User: A phenylalanine lies on a strand of the toxin YoeB, within the site my nanobody is meant to cover.

The target sequence is: MTRKLVWTEQAWSDYLYWQGQDKKTLKRINKLIEAVLRSPFEGIGKPEPLKENLSGFWSRRIDDTHRLIYAVEDQYLTIIACRYHY

The starting nanobody is: QVQLQESGGGLVQPGGSLRLSCAASGFYFDWFDMYWVRQAPEKGLEWVSTIRFVFGRTYYKDSVKGRFTVSRDNAKNTLYLQMNSLKPEDAAQYYCAKGKARQDPGLYSLENIDYRGQGTQVTVSS

Modelled complex:
């Protein structure tokens, strides 16, 4: 089943930040999102579940500093954030 | 530290209205579904309403649908429950609750909750 891609306002703001700052990072984020949509729990970017108060969200590595944070539901894949480390 | 503080409970007559509020802190409020649950004397905890963090979609227990309205204000980290046409069976301790980051298909289940507040008492009497 193909999930619908959903963006939070924070995630969209983060994405626009990268669009204005660094096309290499933006291309990396695009590649990660494509991979998450195909296989939410495995693949590039060292996918890992978050812990503690963020338990239930997943993270993939954009680079040493930044992460793609997302939530996986039956019908939706929601991008929570794509800037900074959580 | 997750904190949820409910307020707005009280005594009303049947048919009356109350508005509950819940001040939230210690987590990214707009990342999570939020819930109202309640517990009447000598009864178990009961799901009442859910509001999704995406699109603000709302869900209600059948017995309160049309009478209760859940809403959220992400700028103020506050959850609300407007309760109209109150009935004696609505009398309970009402709890604000934070959902888990990932939801099972049963979005209307207590299993999806990881934190709740201390509650506020709603009493309906003639």
């Amino acid at each position: 089943m193909t999930r619908k891609l959903v963006w939070t306002e924070q995630a969209w703001s983060d994405y626009l930040y990268w669009q204005g700052q660094d096309k290499k990072t933006l291309k990396r984020i695009n590649k990660l999102i494509e991979a998450v949509l195909r296989s939410p729990f495995e693949g590039i970017g060292k996918p890992e579940p978050l812990k503690e108060n963020l338990s239930g969200f997943w993270s993939r590595r954009i680079d040493d500093t930044h992460r793609l944070i997302y939530a996986v539901e039956d019908q939706y894949l929601t991008i929570i954030a794509c800037r900074y480390h959580y | 530290q997750v904190q949820l503080q409910e307020s707005g409970g009280g005594l009303v007559q049947p048919g009356g209205s109350l508005r509950l509020s819940c001040a939230a802190s210690g987590f990214y409020f707009d990342w999570f579904d939020m819930y109202w649950v309640r517990q009447a004397p000598e009864k178990g905890l009961e799901w009442v309403s859910t509001i999704r963090f995406v699109f603000g979609r709302t869900y209600y227990k059948d017995s309160v649908k049309g009478r209760f309205t859940v809403s959220r204000d992400n700028a103020k980290n506050t959850l609300y429950l407007q309760m109209n046409s109150l009935k004696p069976e609505d009398a309970a301790q009402y709890y604000c609750a934070k959902g888990k980051a990932r939801q099972d298909p049963g979005l209307y289940s207590l299993e999806n909750i990881d934190y709740r507040g201390q509650g506020t008492q709603v009493t309906v009497s003639s």

How are its variants judged?

Expert: Structures and outcomes alike are computed rather than measured, with each effect drawn from comparing predicted interfaces. Each variant is set against the reference, the best design so far. Numbering runs sequentially along each chain, without an antibody scheme.

User: Would you keep the R102G variant or drop it?

Expert: Keep it as the new reference; predicted binding improves. In CDR3, Arg102 only grazes the target's Val72, and glycine grazes Val72 and Gly56. Nearby, binder Asp104 gains a hydrogen bond to the backbone of target Asp74 and settles against Glu73, despite their like charges. Glycine may let the loop rearrange.

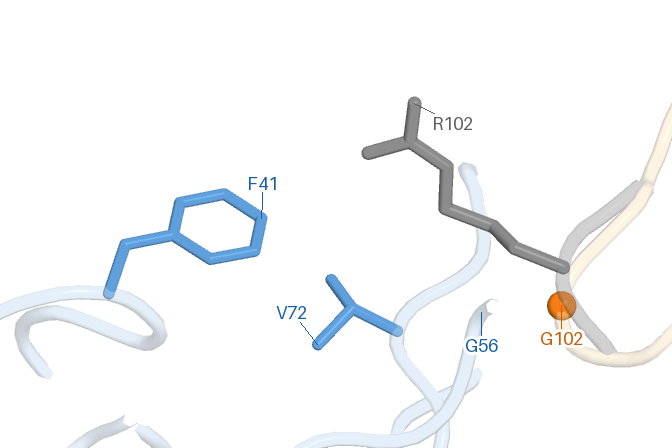
R102G, with the old side chain gray, the new residue orange, and target Phe41, Gly56 and Val72 blue. The close-ups each come from a single predicted structure, whose polar contacts are dashed; some don't hold up in repeat predictions, and the text doesn't count them.

User: If the binder carries R57E, does its predicted binding get stronger?

Expert: Yes, it is expected to strengthen, so the mutation stays. Both side chains at this CDR2 position merely brush target Tyr76, so the local contacts don't explain the gain. Elsewhere, binder Trp31 picks up contact with target Ile69.

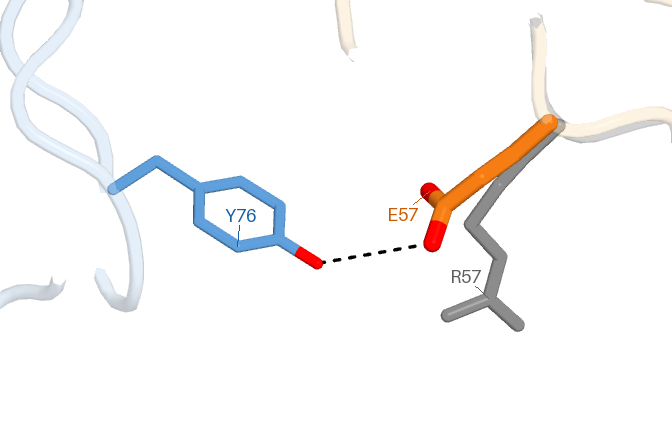
R57E beside target Tyr76.

User: True or false: compared with the reference, D104G changes predicted binding very little.

Expert: True, and the reference stands. Binder Asp104 rests against target Glu73 and Asp74 and hydrogen-bonds to the latter's backbone, whereas glycine hardly reaches Glu73. Relief from charge repulsion may offset the lost contacts.

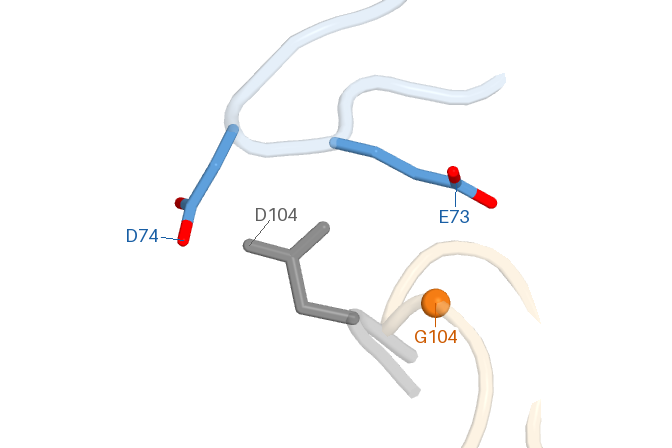
D104G near target Glu73 and Asp74.

User: How would F55G change the interaction with the target?

Expert: It is predicted to make little difference, so Phe55 stays. That CDR2 ring lies against target Val6 and Tyr76. Glycine makes no lasting contact, though binder Val54 now meets target Thr8. The ring apparently brings little net benefit.

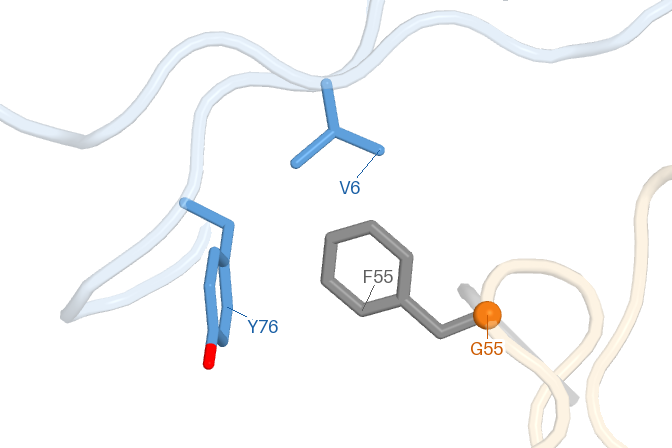
F55G with target Val6 and Tyr76.

User: Would you keep or drop a variant combining D30Y, F32N and D104H?

Expert: Drop it; predicted binding suffers badly. In CDR1, position 30 trades a glancing contact with target Gln10 for packing against Thr8, while Asn32 loses the contact Phe32 makes with target Phe57. In CDR3, His104 lets go of target Glu73 and Asp74. Losing the aromatic pairing is a plausible cause, but no single mutation can be blamed.

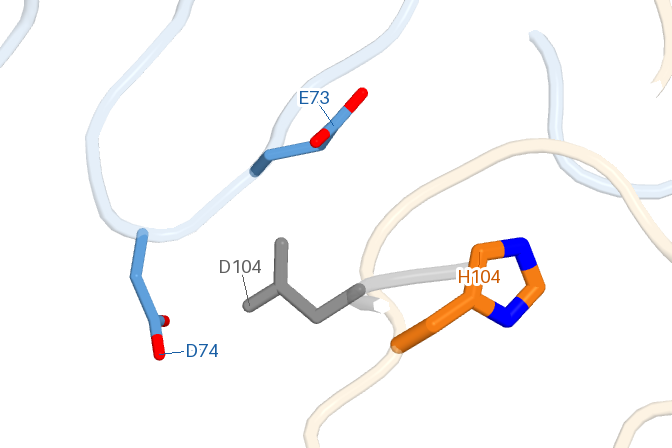
D104H near target Glu73 and Asp74.

User: With R52K, would modelled binding get stronger?

Expert: No, it is predicted to weaken sharply, so Arg52 stays. This CDR2 arginine forms a salt bridge with target Glu73, and so does lysine, leaving the drop unexplained by contacts. Arginine's longer reach and flat, multi-donor tip may matter beyond its charge.

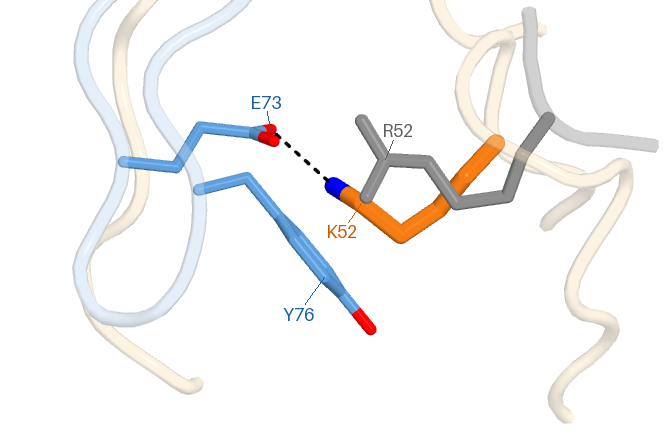
R52K with target Glu73 and Tyr76.

User: True or false: W31F leaves predicted binding nearly unchanged.

Expert: False; computed binding deteriorates greatly, and Trp31 remains. This CDR1 tryptophan nestles among the target's Gln10, Leu54, Phe57, Ile69, Ile80 and Tyr86, hydrogen-bonding to Gln10. Phenylalanine loses that bond and no longer reaches Leu54 or Ile69. Its smaller ring, which has no donor, probably underfills this mostly hydrophobic patch.

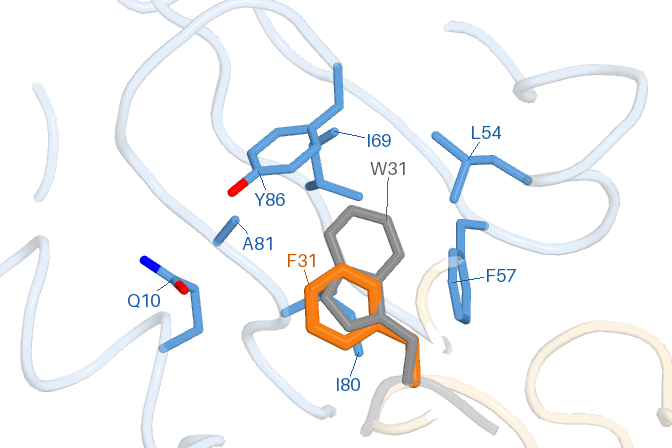
W31F among target Gln10, Leu54, Phe57, Ile69, Ile80, Ala81 and Tyr86.

User: What would F32P do to the interaction?

Expert: It would weaken it greatly in the prediction, so it is set aside. Binder Phe32 leans on target Phe57, which proline scarcely touches, and binder Phe53 also slips off target Thr8. Proline removes the aromatic ring and may distort the backbone next to binder Trp31.

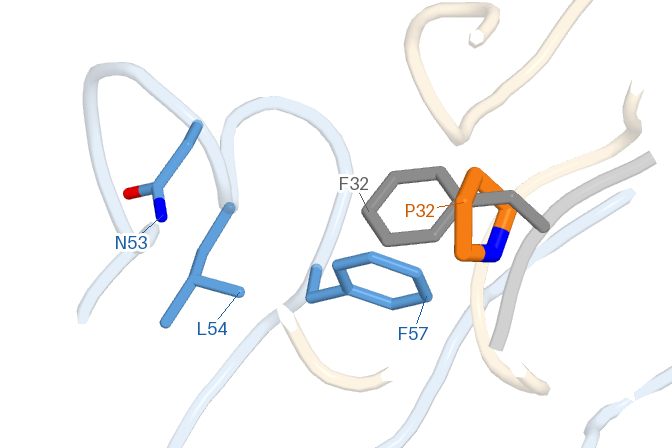
F32P with target Asn53, Leu54 and Phe57.

User: Is F55L one to keep or to drop?

Expert: One to keep; modelled binding improves, making this the reference. Leucine covers target Val6 and Tyr76, as phenylalanine does. Binder Glu57 now rests against Tyr76 too, although binder Phe53 loses target Thr8. The smaller, branched side chain may preserve hydrophobic contact while leaving its neighbour room.

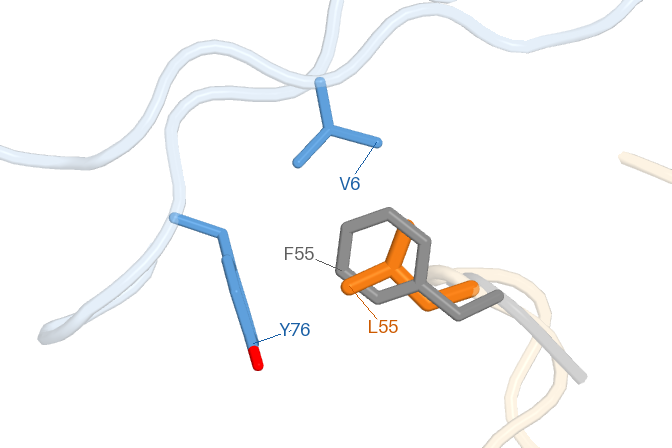
F55L beside target Val6 and Tyr76.

User: If the binder carries E57T, A101G and D104R, is stronger binding expected?

Expert: No, weaker binding is expected, and none is retained. Binder Thr57 loses the packing and hydrogen bond that Glu57 has with target Tyr76. Binder Gly101 exchanges packing against target Gly56 and Phe57 for a backbone hydrogen bond with Ser55. Binder Arg104 only skims target Asp74, losing aspartate's contacts despite its complementary charge. The mutations' separate effects are unknown.

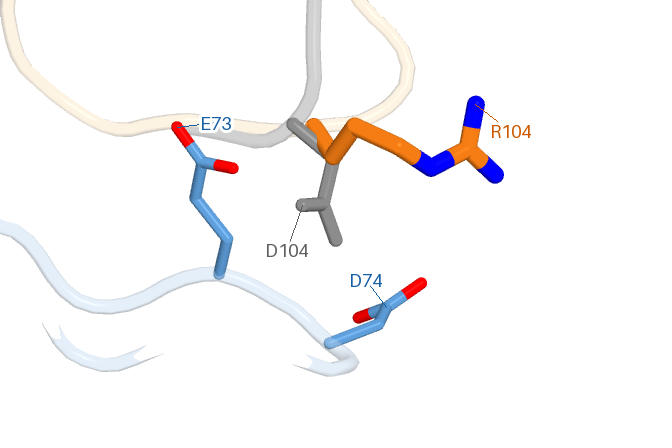
D104R near target Glu73 and Asp74.

User: True or false: D30S, P105R and Y108K together hardly shift predicted binding.

Expert: False; predicted binding improves, and all three join the reference. Binder Ser30 brushes target Gln10 just as aspartate does, and neither residue at binder position 108 holds a contact. Arg105 in CDR3 forms a salt bridge with target Asp74, where proline has no stable partner, and binder Asp104 gains a hydrogen bond to the backbone of target Gln75. The bridge could explain the gain, but it isn't tested alone.

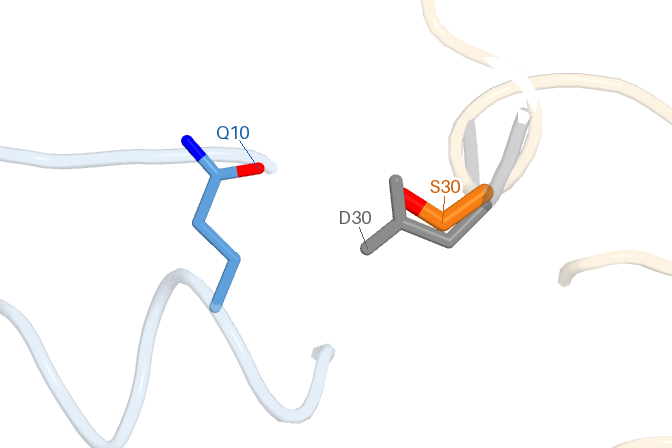
D30S beside target Gln10.

User: How would L55F affect the interaction now?

Expert: It would weaken the modelled interaction, so Leu55 stays. Either residue contacts target Val6 and Tyr76, but with phenylalanine, binder Glu57 loses its packing and hydrogen bond with Tyr76. This supports the idea that the ring's bulk cancels the value of its own contacts.

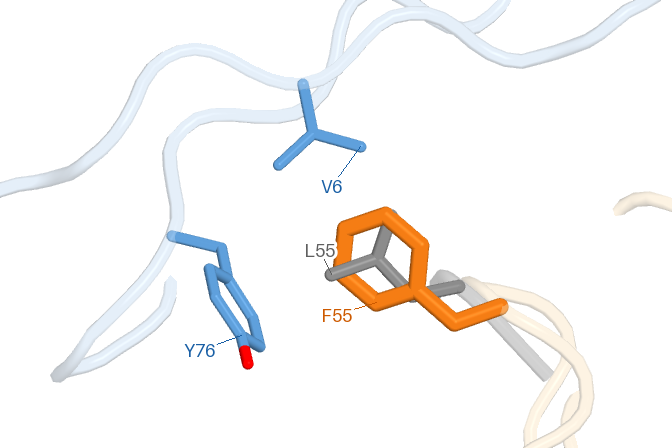
L55F with target Val6 and Tyr76.

User: Would you keep F53Y or drop it?

Expert: Either way; predicted binding barely shifts, and the reference retains Phe53. Both rings at this CDR2 position sit against target Thr8, Thr78 and Ile80. Tyrosine adds a hydrogen bond to target Glu73, which perhaps only repays the cost of taking its hydroxyl out of water.

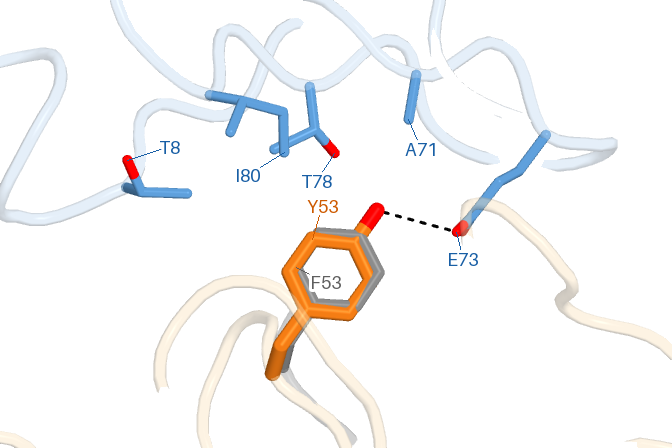
F53Y among target Thr8, Ala71, Glu73, Thr78 and Ile80.

User: Would R52Y make computed binding stronger?

Expert: No, it is predicted to be far weaker, so arginine remains. The salt bridge to target Glu73 becomes a hydrogen bond. Binder Leu55 also loses target Val6 and Tyr76, and binder Glu57 loses its bond to Tyr76. Together with the lysine result, this suggests that the position needs arginine's particular shape along with its charge.

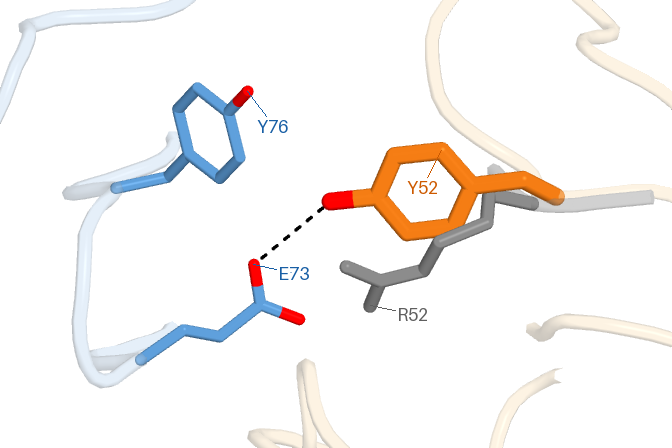
R52Y with target Glu73 and Tyr76.

User: True or false: E57K has very little effect on predicted binding.

Expert: True, so the reference keeps Glu57. Lysine still hydrogen-bonds to target Tyr76, though without glutamate's packing. Since opposite charges fare alike, a polar group that fits against Tyr76 seems to matter more than its sign.

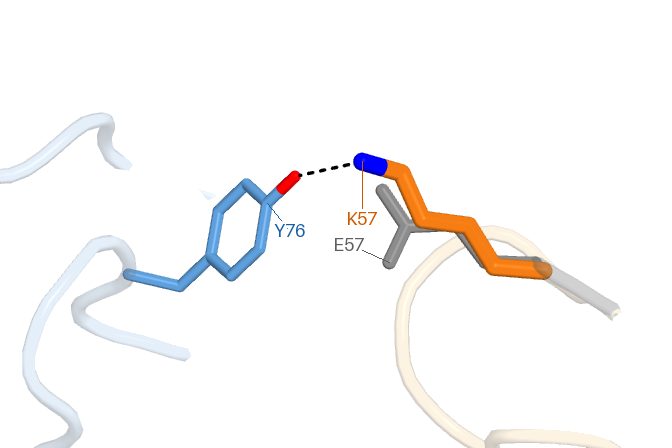
E57K beside target Tyr76.

User: How would F53H change the interaction?

Expert: It is expected to weaken it, and Phe53 stays. Phenylalanine presses against target Thr8, Thr78 and Ile80, while histidine only grazes Glu73, Thr78 and Ile80. The smaller, more polar ring probably covers this surface less well than phenylalanine or tyrosine.

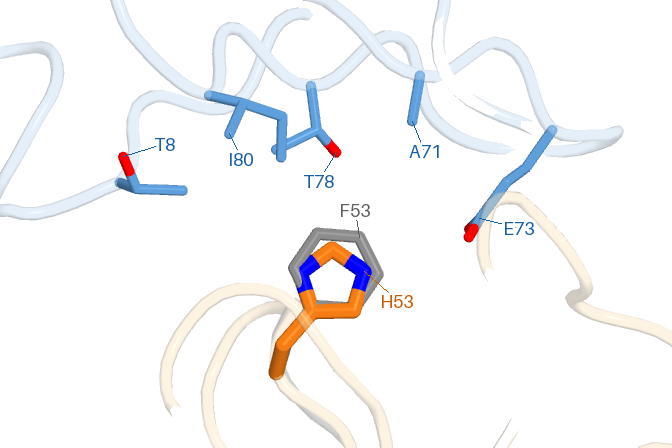
F53H among target Thr8, Ala71, Glu73, Thr78 and Ile80.

User: Which design ranks highest overall?

Expert: The one carrying D30S, F55L, R57E, R102G, P105R and Y108K. It is predicted to bind far better than the start, and its interface is modelled with confidence.

Its sequence is: QVQLQESGGGLVQPGGSLRLSCAASGFYFSWFDMYWVRQAPEKGLEWVSTIRFVLGETYYKDSVKGRFTVSRDNAKNTLYLQMNSLKPEDAAQYYCAKGKAGQDRGLKSLENIDYRGQGTQVTVSS

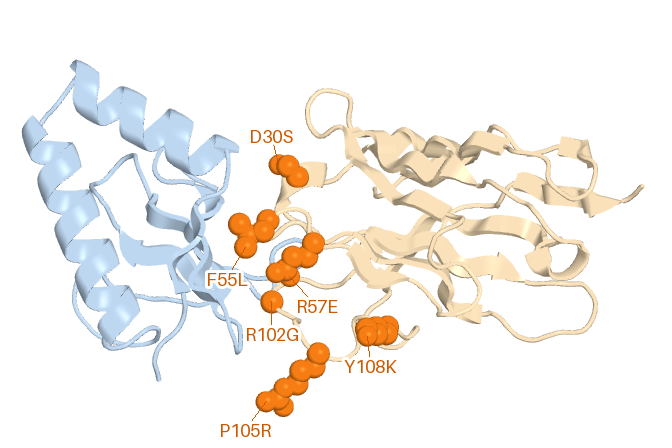
The final complex, with the target pale blue, the binder pale orange, and side chains that differ from the start as orange spheres.

User: What does this target want from a binder?

Expert: The predictions favor aromatic residues in CDR1: tryptophan at 31 to fill the hydrophobic patch and bond to target Gln10, and phenylalanine at 32 against target Phe57. In CDR2, they favor arginine at 52 for target Glu73, phenylalanine or tyrosine at 53, leucine at 55, and glutamate or lysine at 57 to reach target Tyr76. In CDR3, they favor glycine at 102 and, less certainly, arginine at 105 facing target Asp74.

They argue against smaller rings at binder positions 31 and 53, proline at 32, and phenylalanine in place of leucine at 55. Replacing Arg52 is also best avoided, since even lysine, which preserves the salt bridge, carries a large predicted cost.